# Side-chain replacements in a minibinder against a nucleotidyltransferase

A phenylalanine on a loop is the most distinctive residue of this site on the target, a nucleotidyltransferase. Beside it lies a largely helical surface where nonpolar side chains mingle with lysines and aspartates. The binder is a 63-residue minibinder with two helices. All structures are computed, as is every verdict on whether a change helps, harms or spares binding; nothing is measured.

Target sequence: MKNPEIFLKHILESIIEIENNTKKLKAKEFYQTIYIQDAVIRRLEIIGEAVKNIPKPFRDKYSSIPWIKIAGLRDVLIHNYFGVDIYLVWQIVIKDLPDFKKQVTEILKKK

Starting binder sequence: RLTMWDEVEALNLLNREFGEELAAIDRDASLGDAERERRRRELKREYRRIARATFEYFLRASQ

Predicted starting complex, target first:
């Protein structure tokens, strides 16, 4: 059985790396800076894969987190027939990733 | 409350549907190269329009 804590820690580390790459940027700078976009996209893919490795019974325990939707990140980012939606990427980073970080942090603190 | 995670789900569905349509264009042996390329361009334009509308919808709904 896979230890969910390991994957949760990898998720948290990946979120922190995204924050380190974006915390001083405005949206326009992000849209214009390919190497930052690539770094952020790679970390989002890692997050999507890590979520897939968390056992379903554990995910069901924390059902307020949209695990299945977050797991879909890689498919949107890699298998997009018409290119990566960098505007969606930016909105995830600034609007929803902070809430997800808080939720993961709370789970890790409860142990 | 709707989030951009909801748009990720919607985009996965849209990408699947448009990917299937693109594949159908590419495997249609009755099309010449110019017609095939014209249909690809039109499909891309339609996809971009719908994807933008989808993004704008979820951006507003997630406020």
């Amino acid at each position: 059985m896979k230890n969910p804590e390991i994957f949760l820690k990898h998720i948290l580390e990946s979120i922190i790396e995204i924050e380190n790459n974006t915390k001083k940027l405005k949206a326009k700078e992000f849209y214009q800076t390919i190497y930052i976009q690539d770094a952020v996209i790679r970390r989002l893919e890692i997050i999507g894969e890590a979520v897939k490795n968390i056992p379903k019974p554990f995910r069901d325990k924390y059902s307020s987190i949209p695990w299945i939707k977050i797991a879909g990140l890689r498919d949107v980012l890699i298998h997009n027939y018409f290119g990566v939606d960098i505007y969606l990427v930016w909105q995830i980073v600034i609007k929803d990733l902070p809430d997800f970080k808080k939720q993961v942090t709370e789970i890790l603190k409860k142990k | 409350r709707l989030t951009m995670w909801d748009e990720v789900e919607a985009l996965n569905l849209l990408n699947r549907e448009f990917g299937e349509e693109l594949a159908a264009i590419d495997r249609d042996a009755s099309l010449g190269d110019a017609e095939r390329e014209r249909r690809r361009r039109e499909l891309k334009r339609e996809y971009r329009r719908i994807a933008r509308a989808t993004f704008e919808y979820f951006l507003r709904a997630s406020q």

Initially, the binder's first helix sets Trp5 among target Pro66, Lys69, Ile70, Leu73, Ile92, Asp96 and Leu97. Binder Phe18, Lys44 and Tyr47 gather around the loop phenylalanine, Phe82, while binder Phe55 covers target Tyr87, Leu88 and Gln91. Each round makes replacements in the best binder so far, called the reference, and is compared with it.

(1) With L43Y and K44H, predicted binding is essentially unchanged. Binder position 43 has no steady contact as leucine or tyrosine, and His44 rests on target Phe82 as the lysine does. The interface changes little, and the starting design remains the reference.

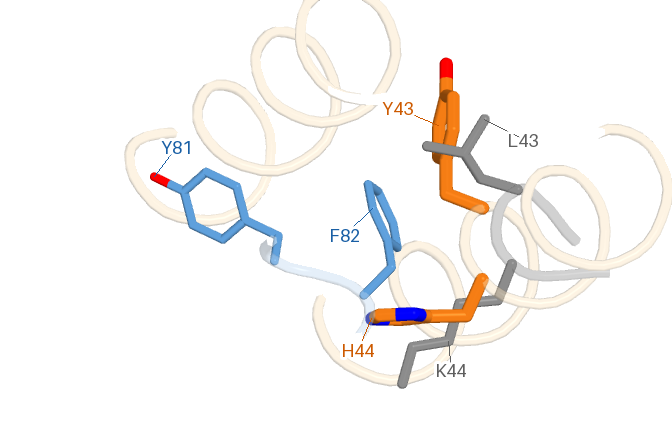
K44H and L43Y near target Tyr81 and Phe82, with old side chains gray, new ones orange and target residues blue. Here and below, any dashes link polar atoms that lie close in one sampled model; the text goes by what most predictions agree on, which may be fewer bonds.

(2) F18I and L43A leave the ranking about level, and neither is kept. Binder Ile18 lies against target Tyr81, whereas Phe18 meets Phe82, and Ala43 makes no lasting contact. Exchanging one aromatic partner on the loop for its neighbour appears tolerable.

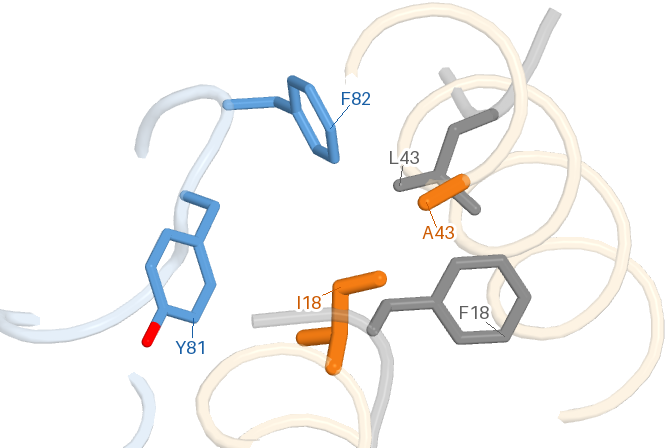
F18I and L43A beside target Tyr81 and Phe82.

(3) The pair L22Y and A51Q comes out ahead in the prediction. Neither original residue engages the target steadily, but binder Tyr22 reaches target Phe82 and binder Gln51 reaches target Asp85. Offering a ring to a ring and an amide to a carboxylate plausibly outweighs the contacts lost at binder Thr3 and Leu11. Both replacements enter the reference.

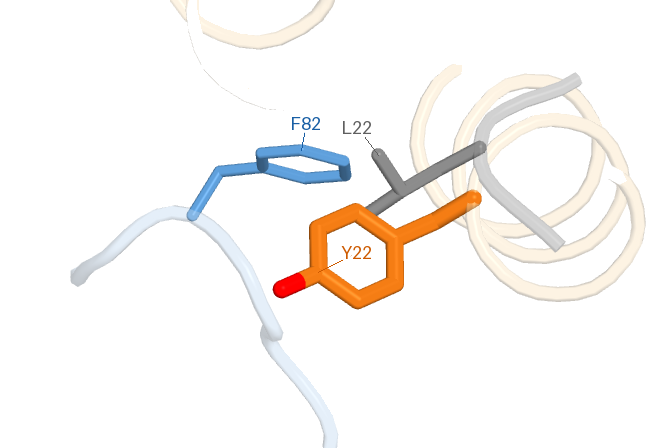
L22Y beside target Phe82.

(4) K44F with F58Y ranks lower and is discarded. Binder Phe44 still touches target Phe82, and position 58 has no stable partner in either form. Elsewhere, binder Phe18 loses Phe82 and binder Gln51 loses target Asp85. Another large ring may crowd the loop, although the two replacements are not tested apart.

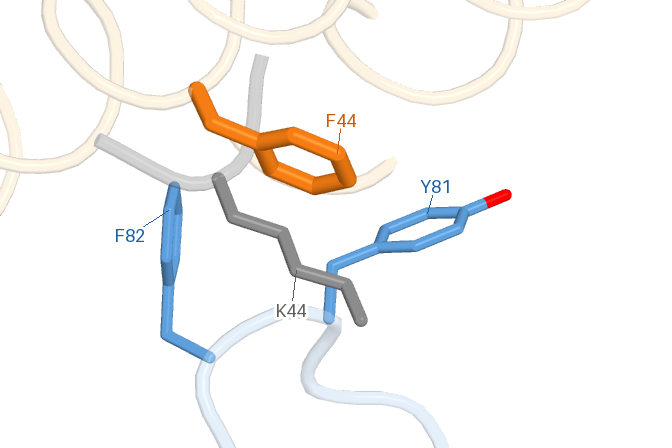
K44F near target Tyr81 and Phe82.

(5) When F55H, F58Y and L59D are combined, the modelled interaction gets stronger. Binder His55 gives up the phenylalanine's contacts with target Leu88 and Gln91, but keeps Tyr87 and hydrogen-bonds to Asp85. Binder Asp59 trades the leucine's contact with target Gln91 for a hydrogen bond to Tyr87 and a salt bridge to Lys95, while binder Tyr58 remains unengaged. This edge of the site seems to suit polar partners, and all three replacements are carried forward.

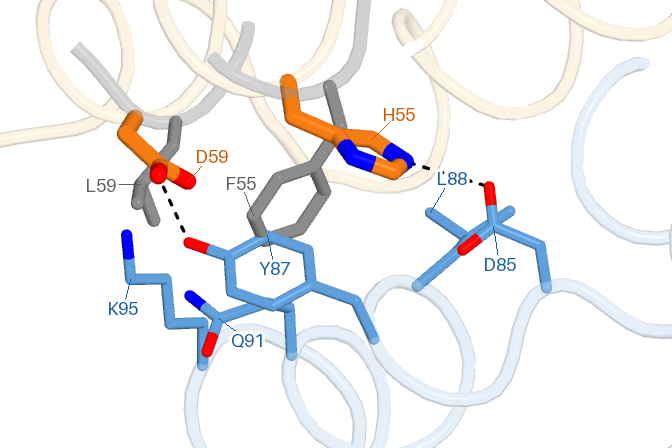
F55H and L59D with target Asp85, Tyr87, Leu88, Gln91 and Lys95.

(6) D6N and K44M sharply reduce predicted binding, and the binder can no longer be placed reliably. In the reference, binder Asp6 forms a salt bridge with target Lys69, and binder Lys44 lies on target Phe82. Neutral asparagine cannot supply that charge pairing, but without a dependable structure the cause remains open. The reference stands.

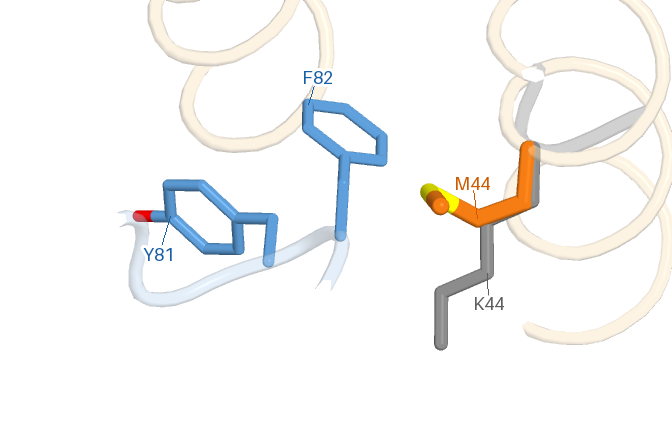
K44M near target Tyr81 and Phe82, with the variant laid onto the earlier design's pose.

(7) A variant carrying E7D, N12Q and G19A falls far behind in the prediction and is dropped. The shorter binder Asp7 loses target Leu88. Binder Asn12 hydrogen-bonds to the backbone of target Gly72 and Val76, whereas Gln12 keeps only the bond to Gly72, perhaps because its amide sits too far out. Binder Ala19 settles against target Tyr81, but binder Met4 loses its packing on target Gln91, Lys95 and Asp96.

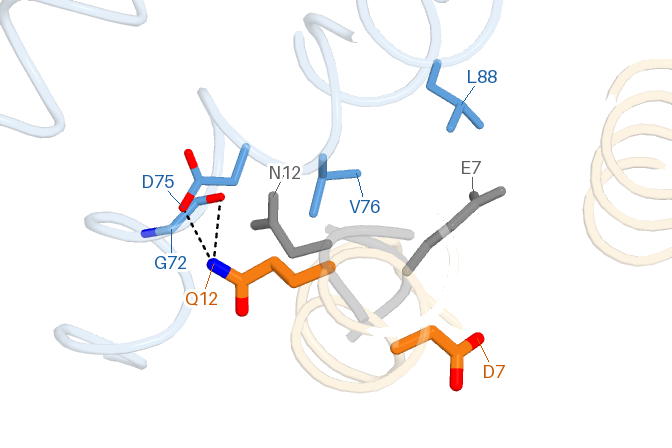
N12Q and E7D with target Gly72, Asp75, Val76 and Leu88.

(8) Under M4S and L11M, predicted binding is improved. Binder Ser4 covers less surface than methionine, yet retains target Ile92 and the backbone hydrogen bond to Asp96, and adds a side-chain hydrogen bond to that aspartate. Binder Met11 meets target Leu88 just as leucine does. The hydroxyl is the more visible explanation, though it is not isolated, and both replacements are adopted.

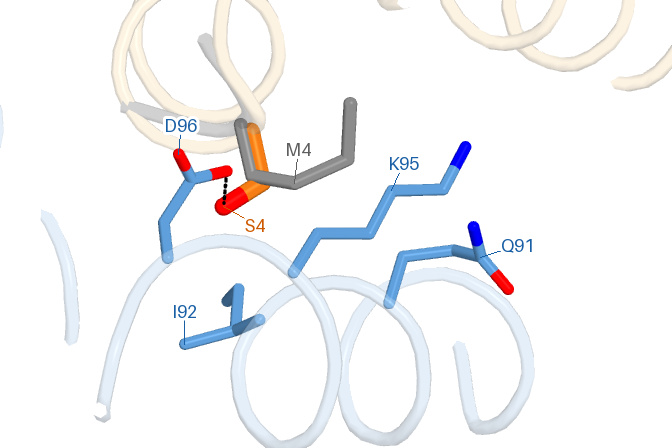
M4S with target Gln91, Ile92, Lys95 and Asp96.

(9) E7L, made alone, ranks higher and becomes part of the reference. Binder Glu7 touches target Leu88, while Leu7 packs against both Leu88 and Tyr87. A hydrocarbon side chain probably suits these neighbours better than a carboxylate, especially with target Asp85 nearby. Binder Tyr58 also gains contact with Tyr87, and the predicted advance comes despite the loss of the salt bridge between binder Asp59 and target Lys95.

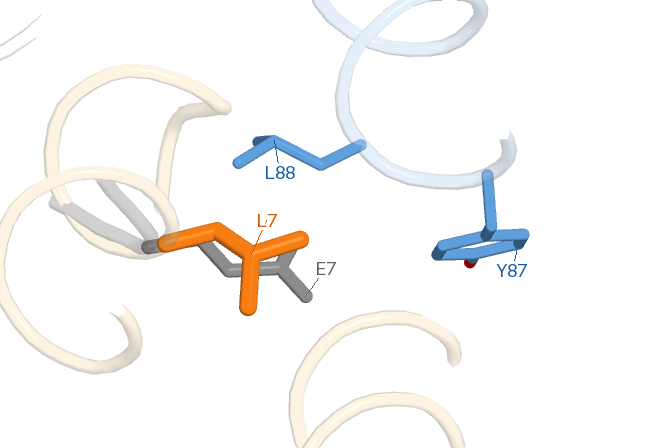
E7L against target Tyr87 and Leu88.

(10) Together, T3Y, S4Y and E9D make the modelled interaction much weaker. Binder Tyr3 only grazes target Asp96, on which threonine rests. Binder Tyr4 reaches target Lys95, but lacks serine's side-chain bond to Asp96 and its contact with Ile92. Binder Asp9 gains a salt bridge with target Lys69, yet the set is rejected; two large rings may fit poorly at the start of the helix.

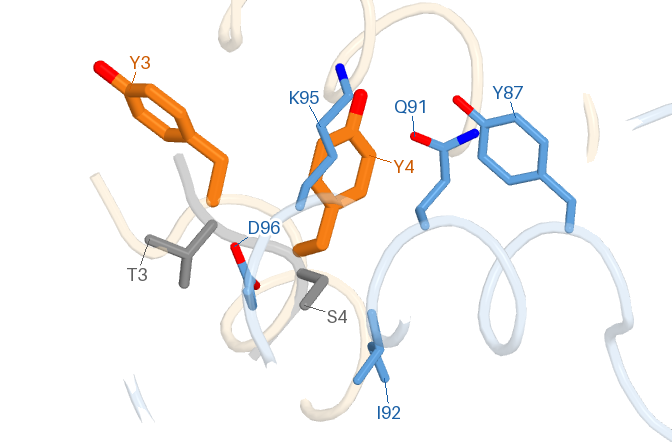
S4Y and T3Y with target Tyr87, Gln91, Ile92, Lys95 and Asp96.

(11) G19M and D59L rank far lower, so the reference is retained. Both original residues are by now only marginally in contact, whereas binder Met19 meets target Tyr81 and binder Leu59 meets target Gln91. Meanwhile binder Leu7, Met11 and Tyr22 lose target Tyr87, Leu88 and Tyr81, respectively. The new contacts may come at the price of shifting the first helix.

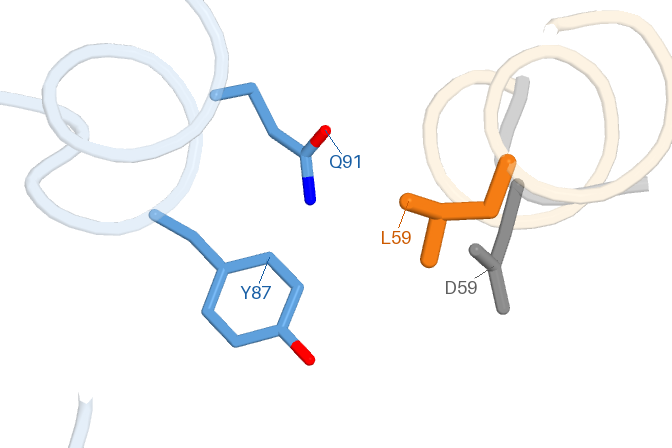
D59L near target Tyr87 and Gln91.

(12) After D6E, V8M and F18Q, predicted binding is greatly reduced, and no trustworthy arrangement emerges. In the reference, binder Val8 nestles among target Gly72, Leu73, Val76, Leu88 and Ile92, where methionine may be too long. The other replacements lengthen the acid facing target Lys69 and remove a ring from target Phe82. Any of these could contribute, and none is kept.

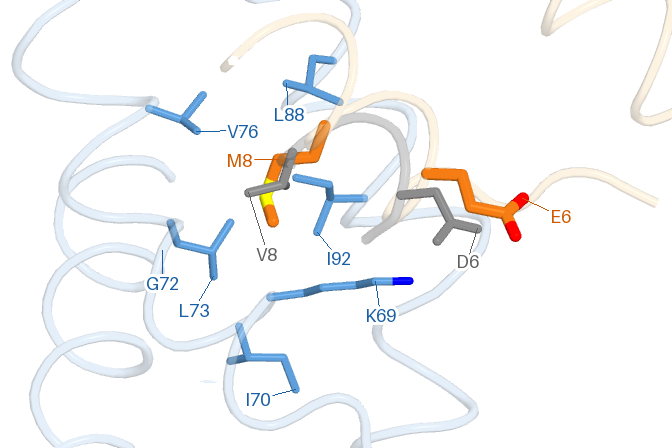
V8M and D6E with target Lys69, Ile70, Gly72, Leu73, Val76, Leu88 and Ile92.

(13) Y47E with H55Y comes out well behind in the prediction and is set aside. Binder Glu47 loses the tyrosine's packing on target Phe82, from which binder Phe18 also parts. Binder Tyr55 preserves the hydrogen bond to target Asp85 and the contact with Tyr87, although binder Leu7 and Met11 lose contacts nearby. Uncovering Phe82 is a plausible cause, with the larger ring at 55 possibly adding to it.

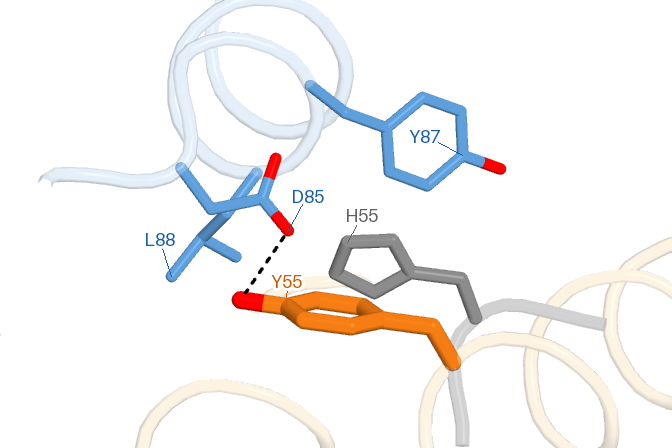
H55Y with target Asp85, Tyr87 and Leu88.

(14) For N12Y and F18Y, the modelled interaction weakens greatly, and neither is retained. Binder Tyr18 still lies on target Phe82. Binder Tyr12 touches target Val76 but forfeits asparagine's hydrogen bonds to the backbone of Gly72 and Val76. As in round 7, this suggests that a short amide best matches that stretch of backbone.

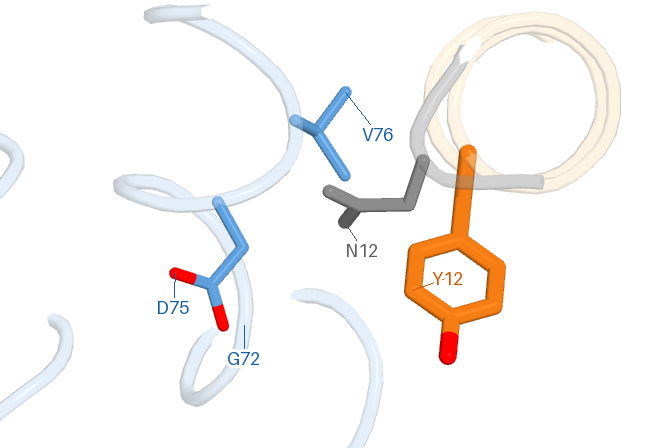
N12Y beside target Gly72, Asp75 and Val76.

(15) V8I and E9D give a much lower ranking and are not adopted. Although only slightly larger than valine, binder Ile8 loses target Gly72 and Leu73, and binder Ser4 loses its backbone bond to target Asp96. Binder Asp9 again forms a salt bridge with target Lys69. Extra bulk at 8 may lift the helix, but Asp9 also occurs in round 10 and may share responsibility.

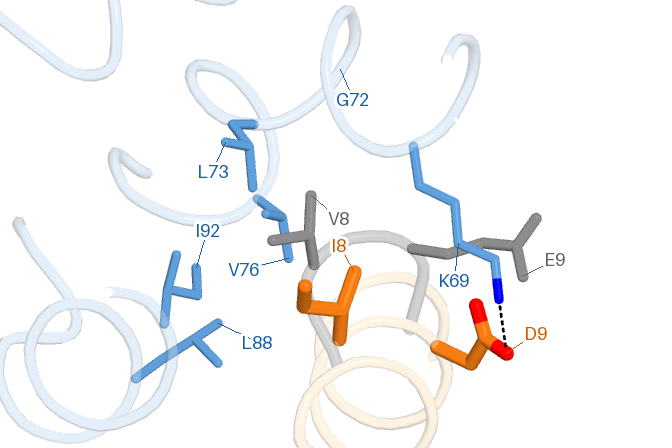
V8I and E9D with target Lys69, Gly72, Leu73, Val76, Leu88 and Ile92.

(16) With W5I, Y22W and K44F, predicted binding drops steeply and the binder's position becomes uncertain. Isoleucine probably cannot fill the pocket that binder Trp5 occupies among target Pro66, Ile70, Leu73, Ile92 and Phe100. The other two replacements add bulk beside target Phe82, so the loss cannot be assigned to one site. The reference is unaltered.

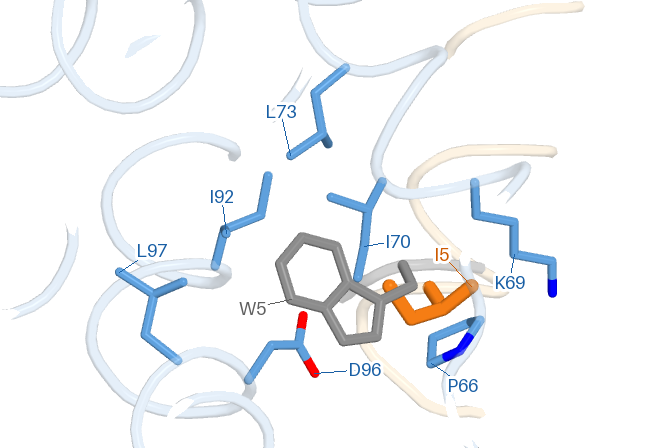
W5I with target Pro66, Lys69, Ile70, Leu73, Ile92, Asp96 and Leu97.

(17) E20A leaves predicted binding about the same and is not carried forward. Neither glutamate nor alanine at this binder position contacts the target steadily, which is consistent with a side chain outside the interface.

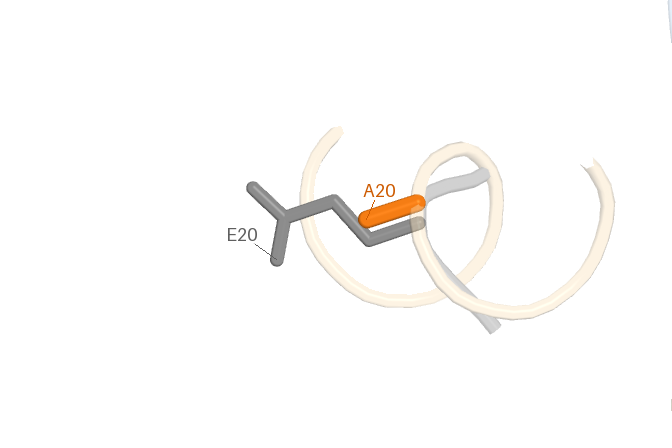
E20A, with no target residue close enough to be drawn.

(18) Y58F ranks about level with the reference, which keeps its tyrosine. Binder Phe58 loses the packing on target Tyr87 and Gln91, while binder Ser62 gains a hydrogen bond to target Lys95. The hydroxyl seems dispensable, which hints that K44F is the costlier replacement in round 4, albeit in a different background.

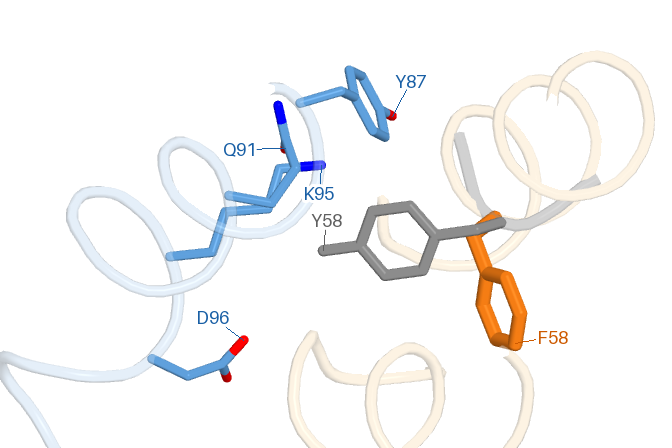
Y58F near target Tyr87, Gln91, Lys95 and Asp96.

The best design overall is the product of round 9, carrying M4S, E7L, L11M, L22Y, A51Q, F55H, F58Y and L59D. It ranks far above the start, and its interface is predicted with confidence.

Final binder sequence: RLTSWDLVEAMNLLNREFGEEYAAIDRDASLGDAERERRRRELKREYRRIQRATHEYYDRASQ

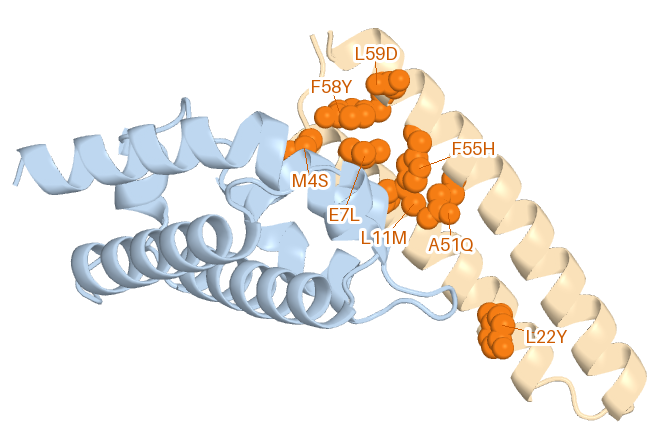
The final complex, with the target pale blue, the binder pale orange and side chains that differ from the start as orange spheres.

Along the binder's first helix, the predictions favor a large aromatic at 5 for the pocket around target Ile70, Leu73 and Ile92, a compact valine at 8, and an asparagine at 12 for the backbone of target Gly72 and Val76. They also favor a small hydrogen-bond donor at 4 facing target Asp96, an aspartate at 6 facing target Lys69, and nonpolar side chains at 7 and 11 over target Leu88. Around target Phe82, the preferred binder offers rings at 22 and 47 and a hydrophobic residue at 18, while polar side chains at 51 and 55 hydrogen-bond to target Asp85. Binder positions 20, 43 and 58 appear tolerant.

The predictions argue against enlarging binder residues 8, 12 or 19, shrinking Trp5, shortening Glu9, placing large rings at 3, 4 or 44, and putting an acid at 7 or 47. Most of these preferences are inferred from combined replacements; only leucine at 7 shows a predicted benefit on its own.